This site asks a binder to cover an exposed patch of methionine, phenylalanine and valine side chains while also accommodating the acidic and basic residues around it. The target is an Immunity protein 30 domain-containing protein from Actinomycetes, and the binder is an 82-residue minibinder. Every structure described here, and every gain, loss or lack of change, is estimated by computation rather than measured.

Target sequence: MSRQHIRLNRFGFAEYSDMNEIALAVDVDELAEVLGLIVELVFSEDSGLLDSLTDDAQSDFVVPLGMAAKMLEDGKYSTIELVSAACTVRYCAERHLSDFPGDLVQLLTRLPL

Starting binder: SEFFFLLLFFDLVEPEAKVKGNTGIFRGKDGNAYRFKKDELEVIKELLEEMLESDEVSDEEKEIAKEHLEVVEKAIEEIENQ

In silico complex, binder last:
């Protein structure tokens, strides 16, 4: 069994063929907490991480993370929307992981893939 | 909502962008820059056009969508003309 494919849906988040199954299996509070920790780490002025990213990483990763941050701030999202945002952040980060610090990678790998 | 992504997009960025290479760079309301590739801008354009055609979207939301659509279209055109 493997994920069929990942693409951005018409809402700009990842779409998996098994998204509903993922949503039923996740701990919603834990997922939101992990995603929030990633947001805080990356956008923290103290980390300096955002400014250190390559143009490609900023295009691929920072946009979906910024969207996820706004979603979390609003607090008005379904479980499906949370799962989709988390999967999108994980998917968009994957090819950049070797360029990221270890604490960021550790958090990212807790997101569903 | 069918337009969940666009509502987040409106909260994330100002309707102001510049072009660098194949990328539209939007000024974020948080002071950060957000970079969208041409392919992503074309998806956002399609979603904005759908939002403007929807009977379920308020006039206020449509005005915001029009403002962003103009910026997105300009960015796509600039990318194509460089």
């Amino acid at each position: 069994m493997s994920r069929q494919h990942i693409r951005l849906n018409r809402f700009g988040f990842a779409e998996y063929s098994d998204m509903n199954e993922i949503a039923l299996a996740v701990d919603v509070d834990e997922l939101a907490e992990v995603l929030g920790l990633i947001v805080e780490l990356v956008f923290s002025e103290d980390s300096g991480l955002l400014d250190s990213l390559t143009d490609d990483a900023q295009s691929d990763f920072v946009v979906p993370l910024g969207m996820a941050a706004k979603m979390l701030e609003d607090g008005k999202y379904s479980t499906i929307e949370l799962v989709s945002a988390a999967c999108t952040v994980r998917y968009c980060a994957e090819r950049h992981l070797s360029d990221f610090p270890g604490d960021l990678v550790q958090l990212l790998t807790r997101l569903p893939l | 909502s069918e337009f969940f992504f666009l509502l987040l997009f409106f909260d994330l960025v100002e309707p102001e962008a510049k072009v660098k290479g194949n990328t539209g760079i939007f000024r974020g309301k948080d002071g950060n820059a957000y970079r969208f590739k041409k392919d992503e801008l074309e998806v956002i354009k399609e979603l904005l056009e759908e939002m403007l055609e929807s009977d379920e979207v308020s006039d206020e939301e449509k005005e915001i969508a029009k403002e962003h659509l103009e910026v997105v279209e300009k960015a796509i055109e600039e990318i194509e003309n460089q």

Each step makes one or more substitutions in the running best, which is initially the starting binder.

## Step 1: Glu2Arg/Arg35Glu

In a binder loop, Glu2 grazes target Arg10 and Phe11, while Arg35, on strand 3, hydrogen-bonds to target Gln58 and rests against Ser59. Reversing both charges gives a large predicted loss. The variant cannot be placed reliably on the target. Losing the Arg35 contacts may contribute, but the two effects are not separated.

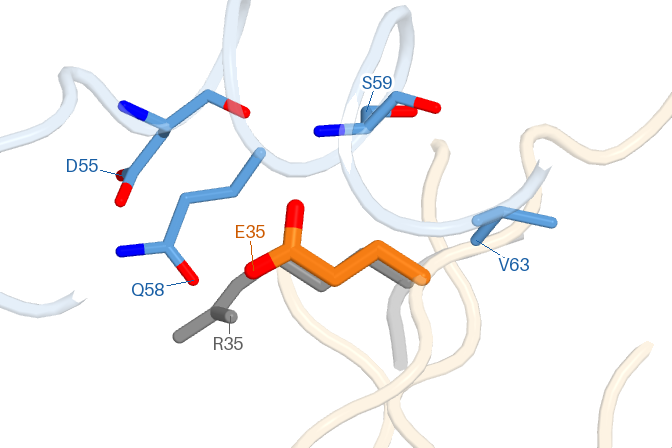
Arg35Glu overlaid on the starting pose, with the old side chain gray, the new one orange, and target Asp55, Gln58, Ser59 and Val63 blue. In every panel, a dashed line is a polar contact in that particular model; the text follows the consensus of the predictions, so the two can differ.

## Step 2: Asp11Ala

Asp11, on binder helix 1, lies against target Lys70 and near the like charge of Asp74. The predicted loss is large, and no dependable binding geometry remains. Attraction between the carboxylate and Lys70 probably outweighs any repulsion from Asp74.

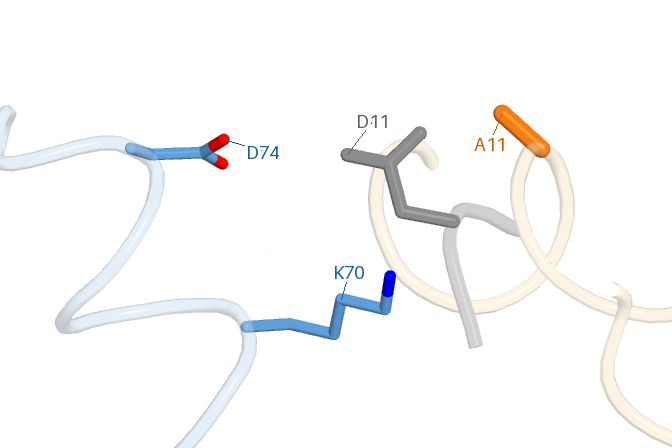
Asp11Ala overlaid on the starting pose, beside target Lys70 and Asp74.

## Step 3: Asp11Ile/Tyr34Lys

Binder Asp11, next to target Lys70, now changes together with Tyr34, whose ring extends from strand 3 onto target Phe43, Val62 and Val63. A large predicted loss follows, leaving the complex poorly defined. Lysine seems ill suited to this nonpolar patch, although removing Asp11 could be enough to explain the result.

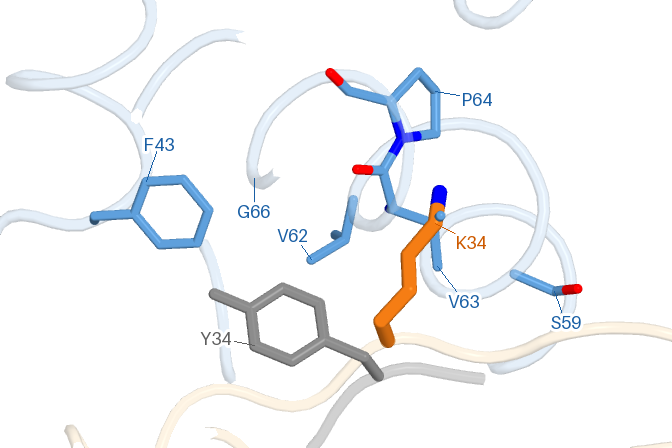
Tyr34Lys overlaid on the starting pose, near target Phe43, Val62 and Val63.

## Step 4: Phe5Gln/Leu8His

On binder helix 1, Phe5 contacts target Phe11, Gly12 and Met67, and Leu8 sits among target Phe13, Met67, Lys70 and Met71. The pair produces a large predicted loss, with no trustworthy placement. Polar side chains are presumably costly to bury here, though neither substitution can be blamed individually.

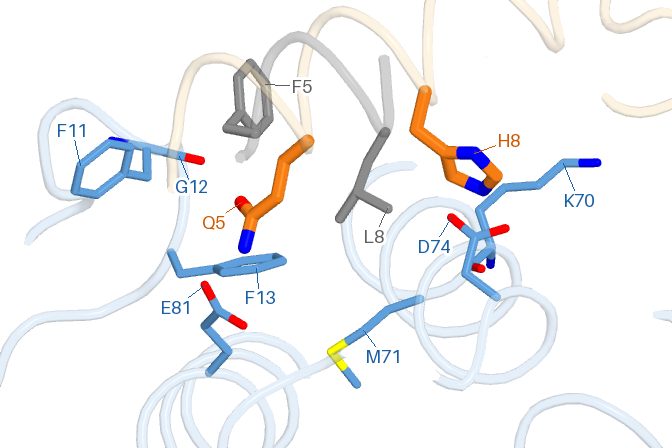
Phe5Gln/Leu8His overlaid on the starting pose, near target Phe11, Phe13, Lys70 and Met71.

## Step 5: Phe9Tyr/Leu47Glu

Phe9 of binder helix 1 touches target Met67, and Leu47 of helix 2 leans on target Arg10. The result is a large predicted loss, and the new contacts are uncertain. Glutamate could in principle pair with arginine, but the lost leucine packing, a buried tyrosine hydroxyl, or both may cost more.

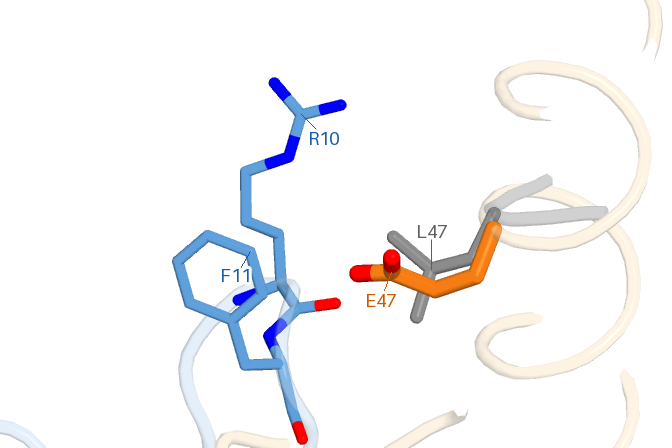
Leu47Glu overlaid on the starting pose, beside target Arg10 and Phe11.

## Step 6: Leu12Asn

From binder helix 1, Leu12 covers target Gly66, Met67 and Lys70. Asparagine brings a large predicted loss and no settled pose. Glycine leaves room on a helix surface for a neighboring side chain, and a polar amide probably fills that space less favorably than leucine.

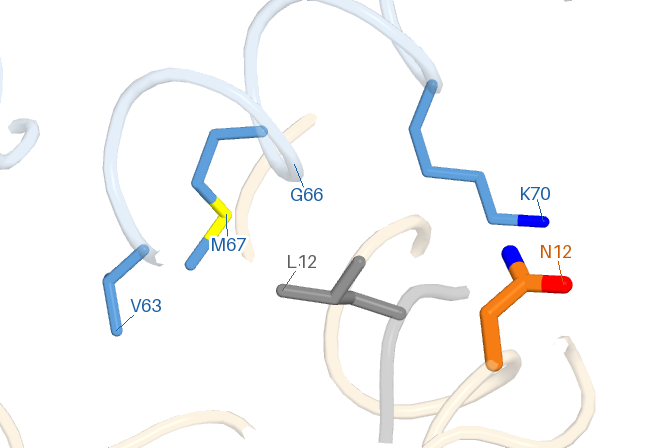
Leu12Asn overlaid on the starting pose, near target Gly66, Met67 and Lys70.

## Step 7: Asp11Ser/Asn32Tyr

Binder Asp11 adjoins target Lys70, while Asn32, on strand 3, meets target Leu50. Replacing both causes a large predicted loss, so the starting binder remains the running best. The modelled complex is unreliable, but the same outcome with alanine, isoleucine and serine at position 11 points toward the missing carboxylate.

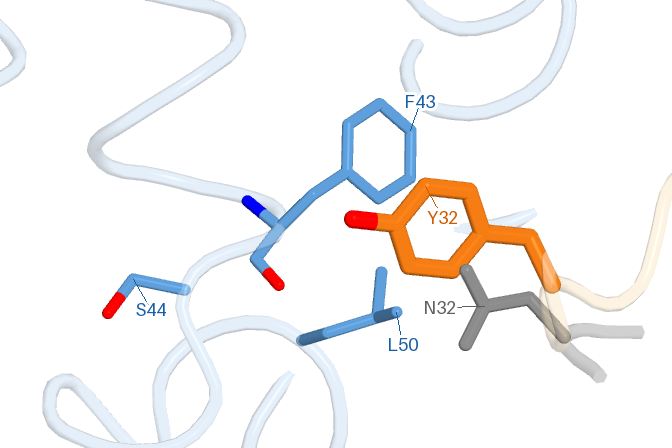
Asn32Tyr overlaid on the starting pose, near target Phe43, Ser44 and Leu50.

## Step 8: Thr23Lys

Thr23, on binder strand 2, makes no consistent contact with the target. Lysine yields a large predicted gain, and this variant becomes the running best. The new side chain hydrogen-bonds to target Ser59. Its length probably bridges a gap that threonine cannot, and its positive charge should suit nearby target Asp55 and Asp56.

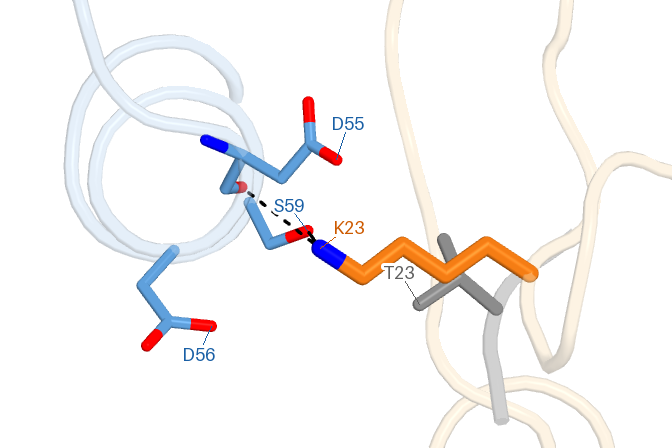
Thr23Lys with target Asp55, Asp56 and Ser59.

## Step 9: Glu50Lys

On binder helix 2, Glu50 forms a salt bridge with target Arg10. The charge reversal registers as a large predicted loss. Lys50 now places a positive charge near the arginine, making repulsion the likely cause. Binder Phe9 also loses contact with target Phe11, and added packing against target Ser59 and Leu50 does not compensate.

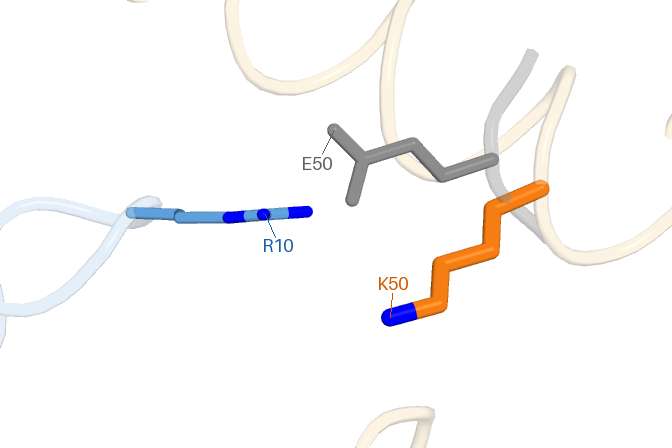
Glu50Lys beside target Arg10.

## Step 10: Ala33Thr

Ala33, on binder strand 3, only brushes target Gln58 and Val62. The prediction is essentially unchanged, and alanine is kept. Threonine makes just a glancing contact with Val62, suggesting that this position contributes little to the interface.

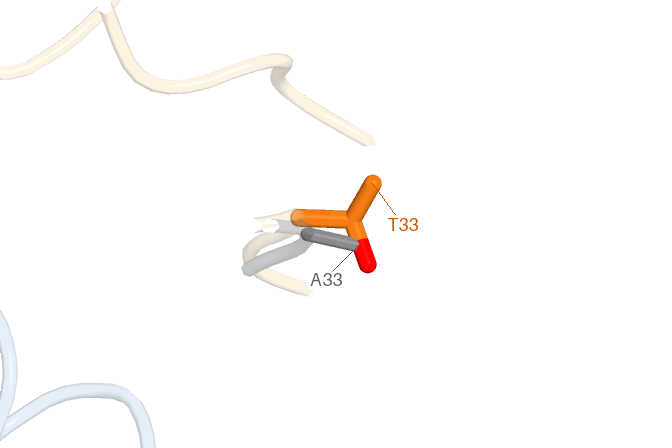
Ala33Thr, with no target residue close enough to be drawn.

## Step 11: Leu8Phe

In the running best, Leu8 nestles against target Met67, Lys70 and Met71. Phenylalanine incurs a large predicted loss, and the binder no longer docks convincingly. Because the side chain remains hydrophobic, shape is the likely problem: a rigid ring may not fit where a branched leucine does.

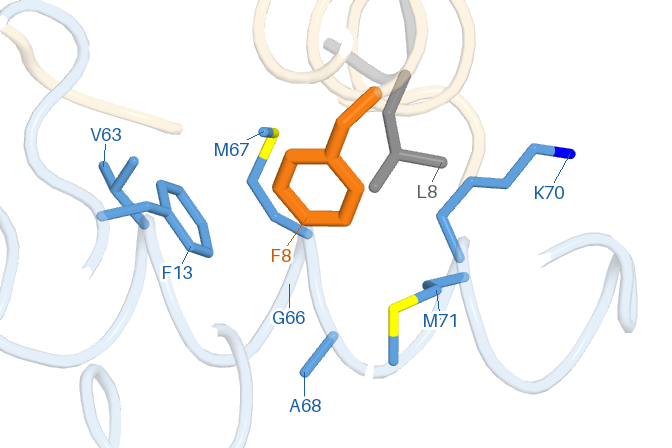
Leu8Phe overlaid on the earlier pose, among target Phe13, Met67, Lys70 and Met71.

## Step 12: Phe36Val

Phe36, on binder strand 3, rests on target Val63. Valine gives a predicted gain and joins Lys23 in the running best. Val36 contacts target Phe11, while binder Phe9 picks up Val63. Salt bridges form from binder Lys23 and Lys37 to target Asp55 and Asp60, respectively, although binder Leu47 leaves target Arg10. The smaller side chain may let its neighbors settle more favorably.

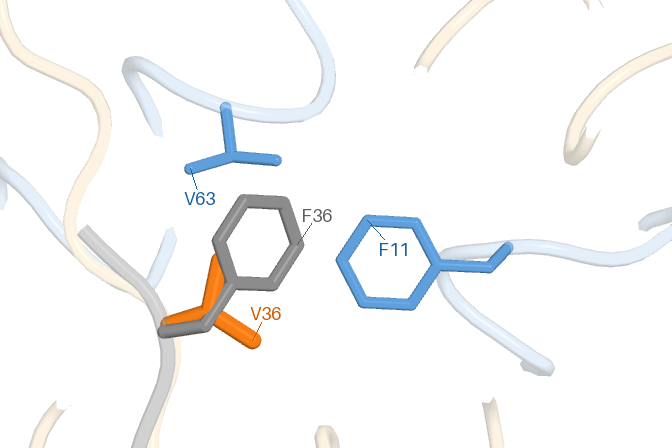
Phe36Val with target Phe11 and Val63.

## Step 13: Phe5Glu

Binder Phe5 now touches target Phe11, Phe13, Met67, Glu81, Ser84 and Ala85. With glutamate there is a large predicted loss and no credible arrangement of the complex. Burying a negative charge among nonpolar side chains, close to target Glu81, is probably unfavorable.

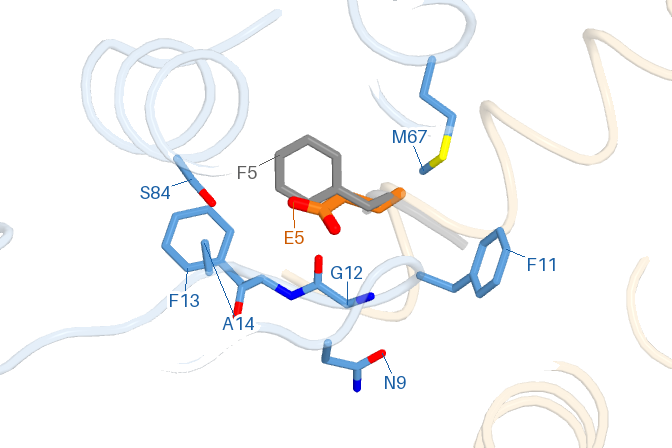
Phe5Glu overlaid on the earlier pose, near target Phe11, Phe13, Met67 and Ser84.

## Step 14: Phe10Leu/Glu40Lys

Phe10, on binder helix 1, has no persistent target contact, whereas Glu40, on helix 2, forms a salt bridge with target Arg10. Together the substitutions deliver a predicted gain, and both are carried forward.

Leu10 stays off the interface, and Lys40 hydrogen-bonds to the backbone of target Phe11. Target Arg10 pairs with binder Glu2 instead and regains contact with Leu47, while binder Lys37 adds a salt bridge to target Asp56. Target Asp55 loses its bridges to binder Lys23 and Arg35, and binder Phe5 parts from target Glu81. The exchange of polar partners may explain the gain, but neither substitution is tested alone.

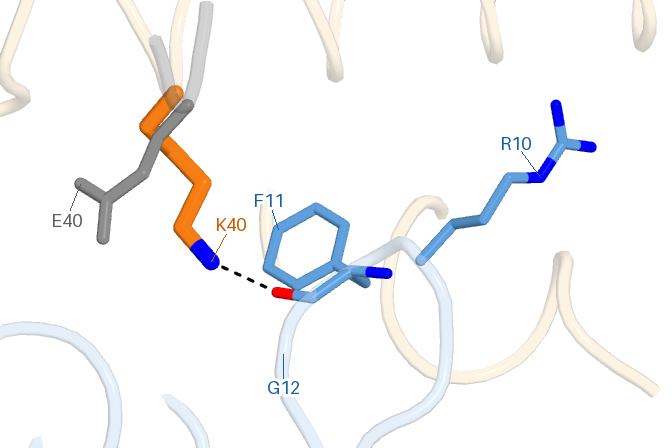
Glu40Lys with target Arg10, Phe11 and Gly12.

## Step 15: Arg35Trp

Binder Arg35 lies along target Gln58 and hydrogen-bonds to it. Tryptophan is about neutral in the prediction and is not adopted. Its ring spreads over target Asp55, Gln58 and Ser59, and binder Lys23 gains packing against Ser59. This may offset losing both the hydrogen bond and the bridge from binder Lys37 to target Asp56.

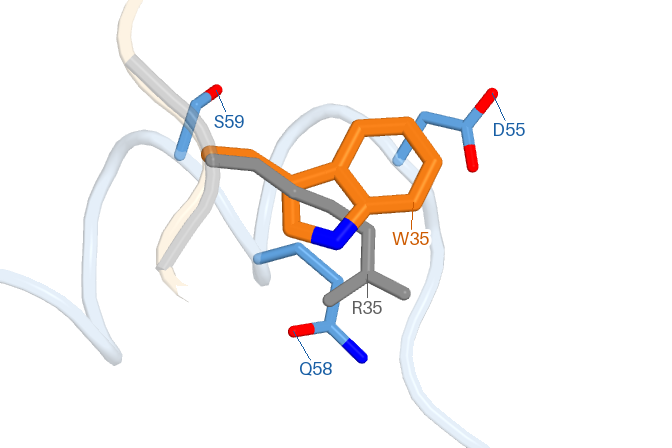
Arg35Trp with target Asp55, Gln58 and Ser59.

## Step 16: Asn32Tyr

In the running best, Asn32 touches target Phe43. No clear predicted gain or loss results, so asparagine stays. Tyrosine contacts target Phe43 and Leu50 and hydrogen-bonds to the Phe43 backbone. Elsewhere, salt bridges to target Asp55 and Asp56 appear, while one to Arg10 and a contact with Val63 disappear, perhaps cancelling the benefit. This tolerance further implicates Asp11Ser in step 7, although the surrounding sequence differs.

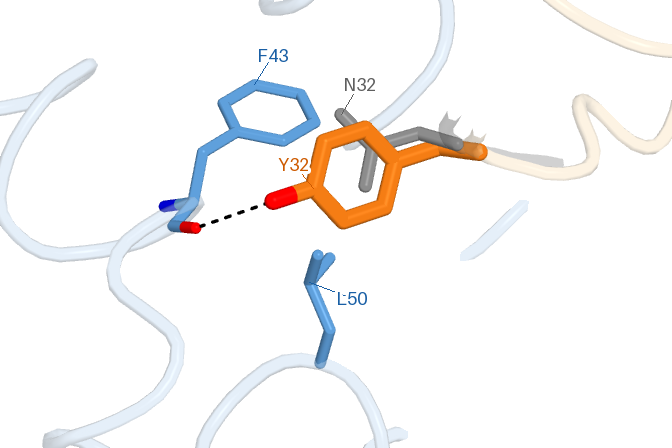
Asn32Tyr with target Phe43 and Leu50.

## Step 17: Phe5Val

The ring of binder Phe5 meets target Phe11, Phe13, Met67 and Ser84. Valine leaves the prediction about level, and the running best stands. Val5 retains both target phenylalanines, though binder Leu6 loses target Phe11 and binder Leu47 loses target Arg10. Set beside the glutamine and glutamate variants, this suggests that nonpolar character matters more here than size.

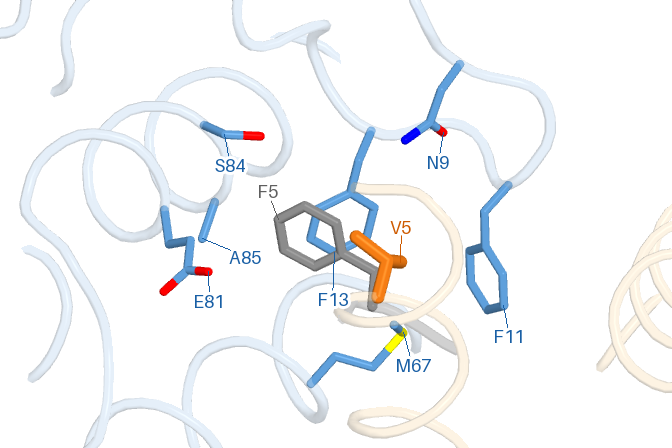
Phe5Val near target Phe11, Phe13, Met67 and Ser84.

## Step 18: Glu50Ser

Binder Glu50 still pairs with target Arg10. Serine makes no appreciable predicted difference and is not retained. It scarcely reaches the arginine, so the salt bridge appears dispensable in this design, possibly because binder Glu2 also engages Arg10. The earlier loss with lysine thus more likely reflects repulsion than a missing bridge.

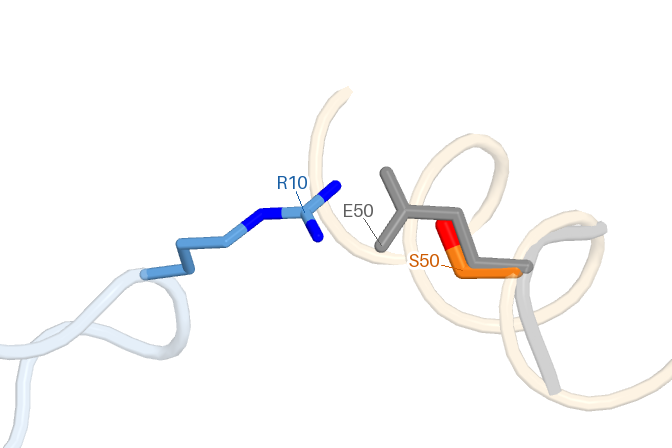
Glu50Ser beside target Arg10.

## The resulting design

The best design in the series comes from step 14. It carries Phe10Leu/Thr23Lys/Phe36Val/Glu40Lys and shows a large predicted gain over the start, with a confidently modelled interface.

Final binder: SEFFFLLLFLDLVEPEAKVKGNKGIFRGKDGNAYRVKKDKLEVIKELLEEMLESDEVSDEEKEIAKEHLEVVEKAIEEIENQ

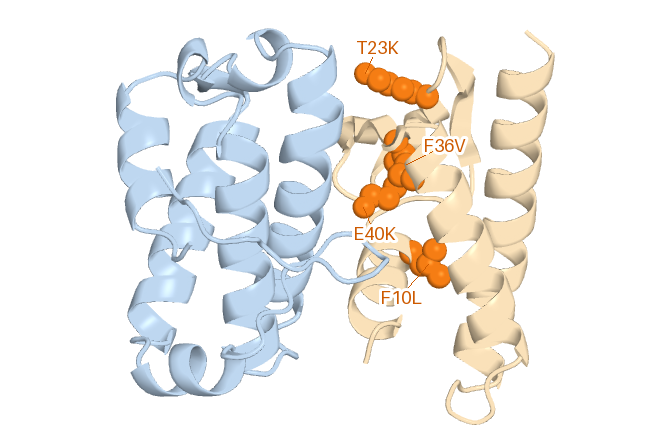
The whole final complex, with the target pale blue, the binder pale orange, and side chains that differ from the start as orange spheres.

The predictions favor a nonpolar face on binder helix 1, with positions 4, 5, 8, 9 and 12 covering the target surface around Phe11, Phe13, Met67 and Met71. Position 5 accepts phenylalanine or valine, while positions 8 and 12 do best with leucine among the residues tried. Binder Tyr34 extends the packing to target Phe43, Val62 and Val63, Leu47 lies against target Arg10 and Phe11, and valine is preferred to phenylalanine at position 36.

Around this core, the models favor binder Asp11 beside target Lys70 and binder Lys23 reaching target Ser59 and Asp55. Binder Lys37 complements target Asp56 and Asp60, and Lys40 is favored in combination with Leu10. Binder positions 32, 33 and 35 tolerate tyrosine, threonine and tryptophan, respectively, and position 50 tolerates serine. The predictions argue against polar or charged residues in the nonpolar face, a bulky ring at position 8, removal of the carboxylate at position 11, and a positive charge at position 50 facing target Arg10.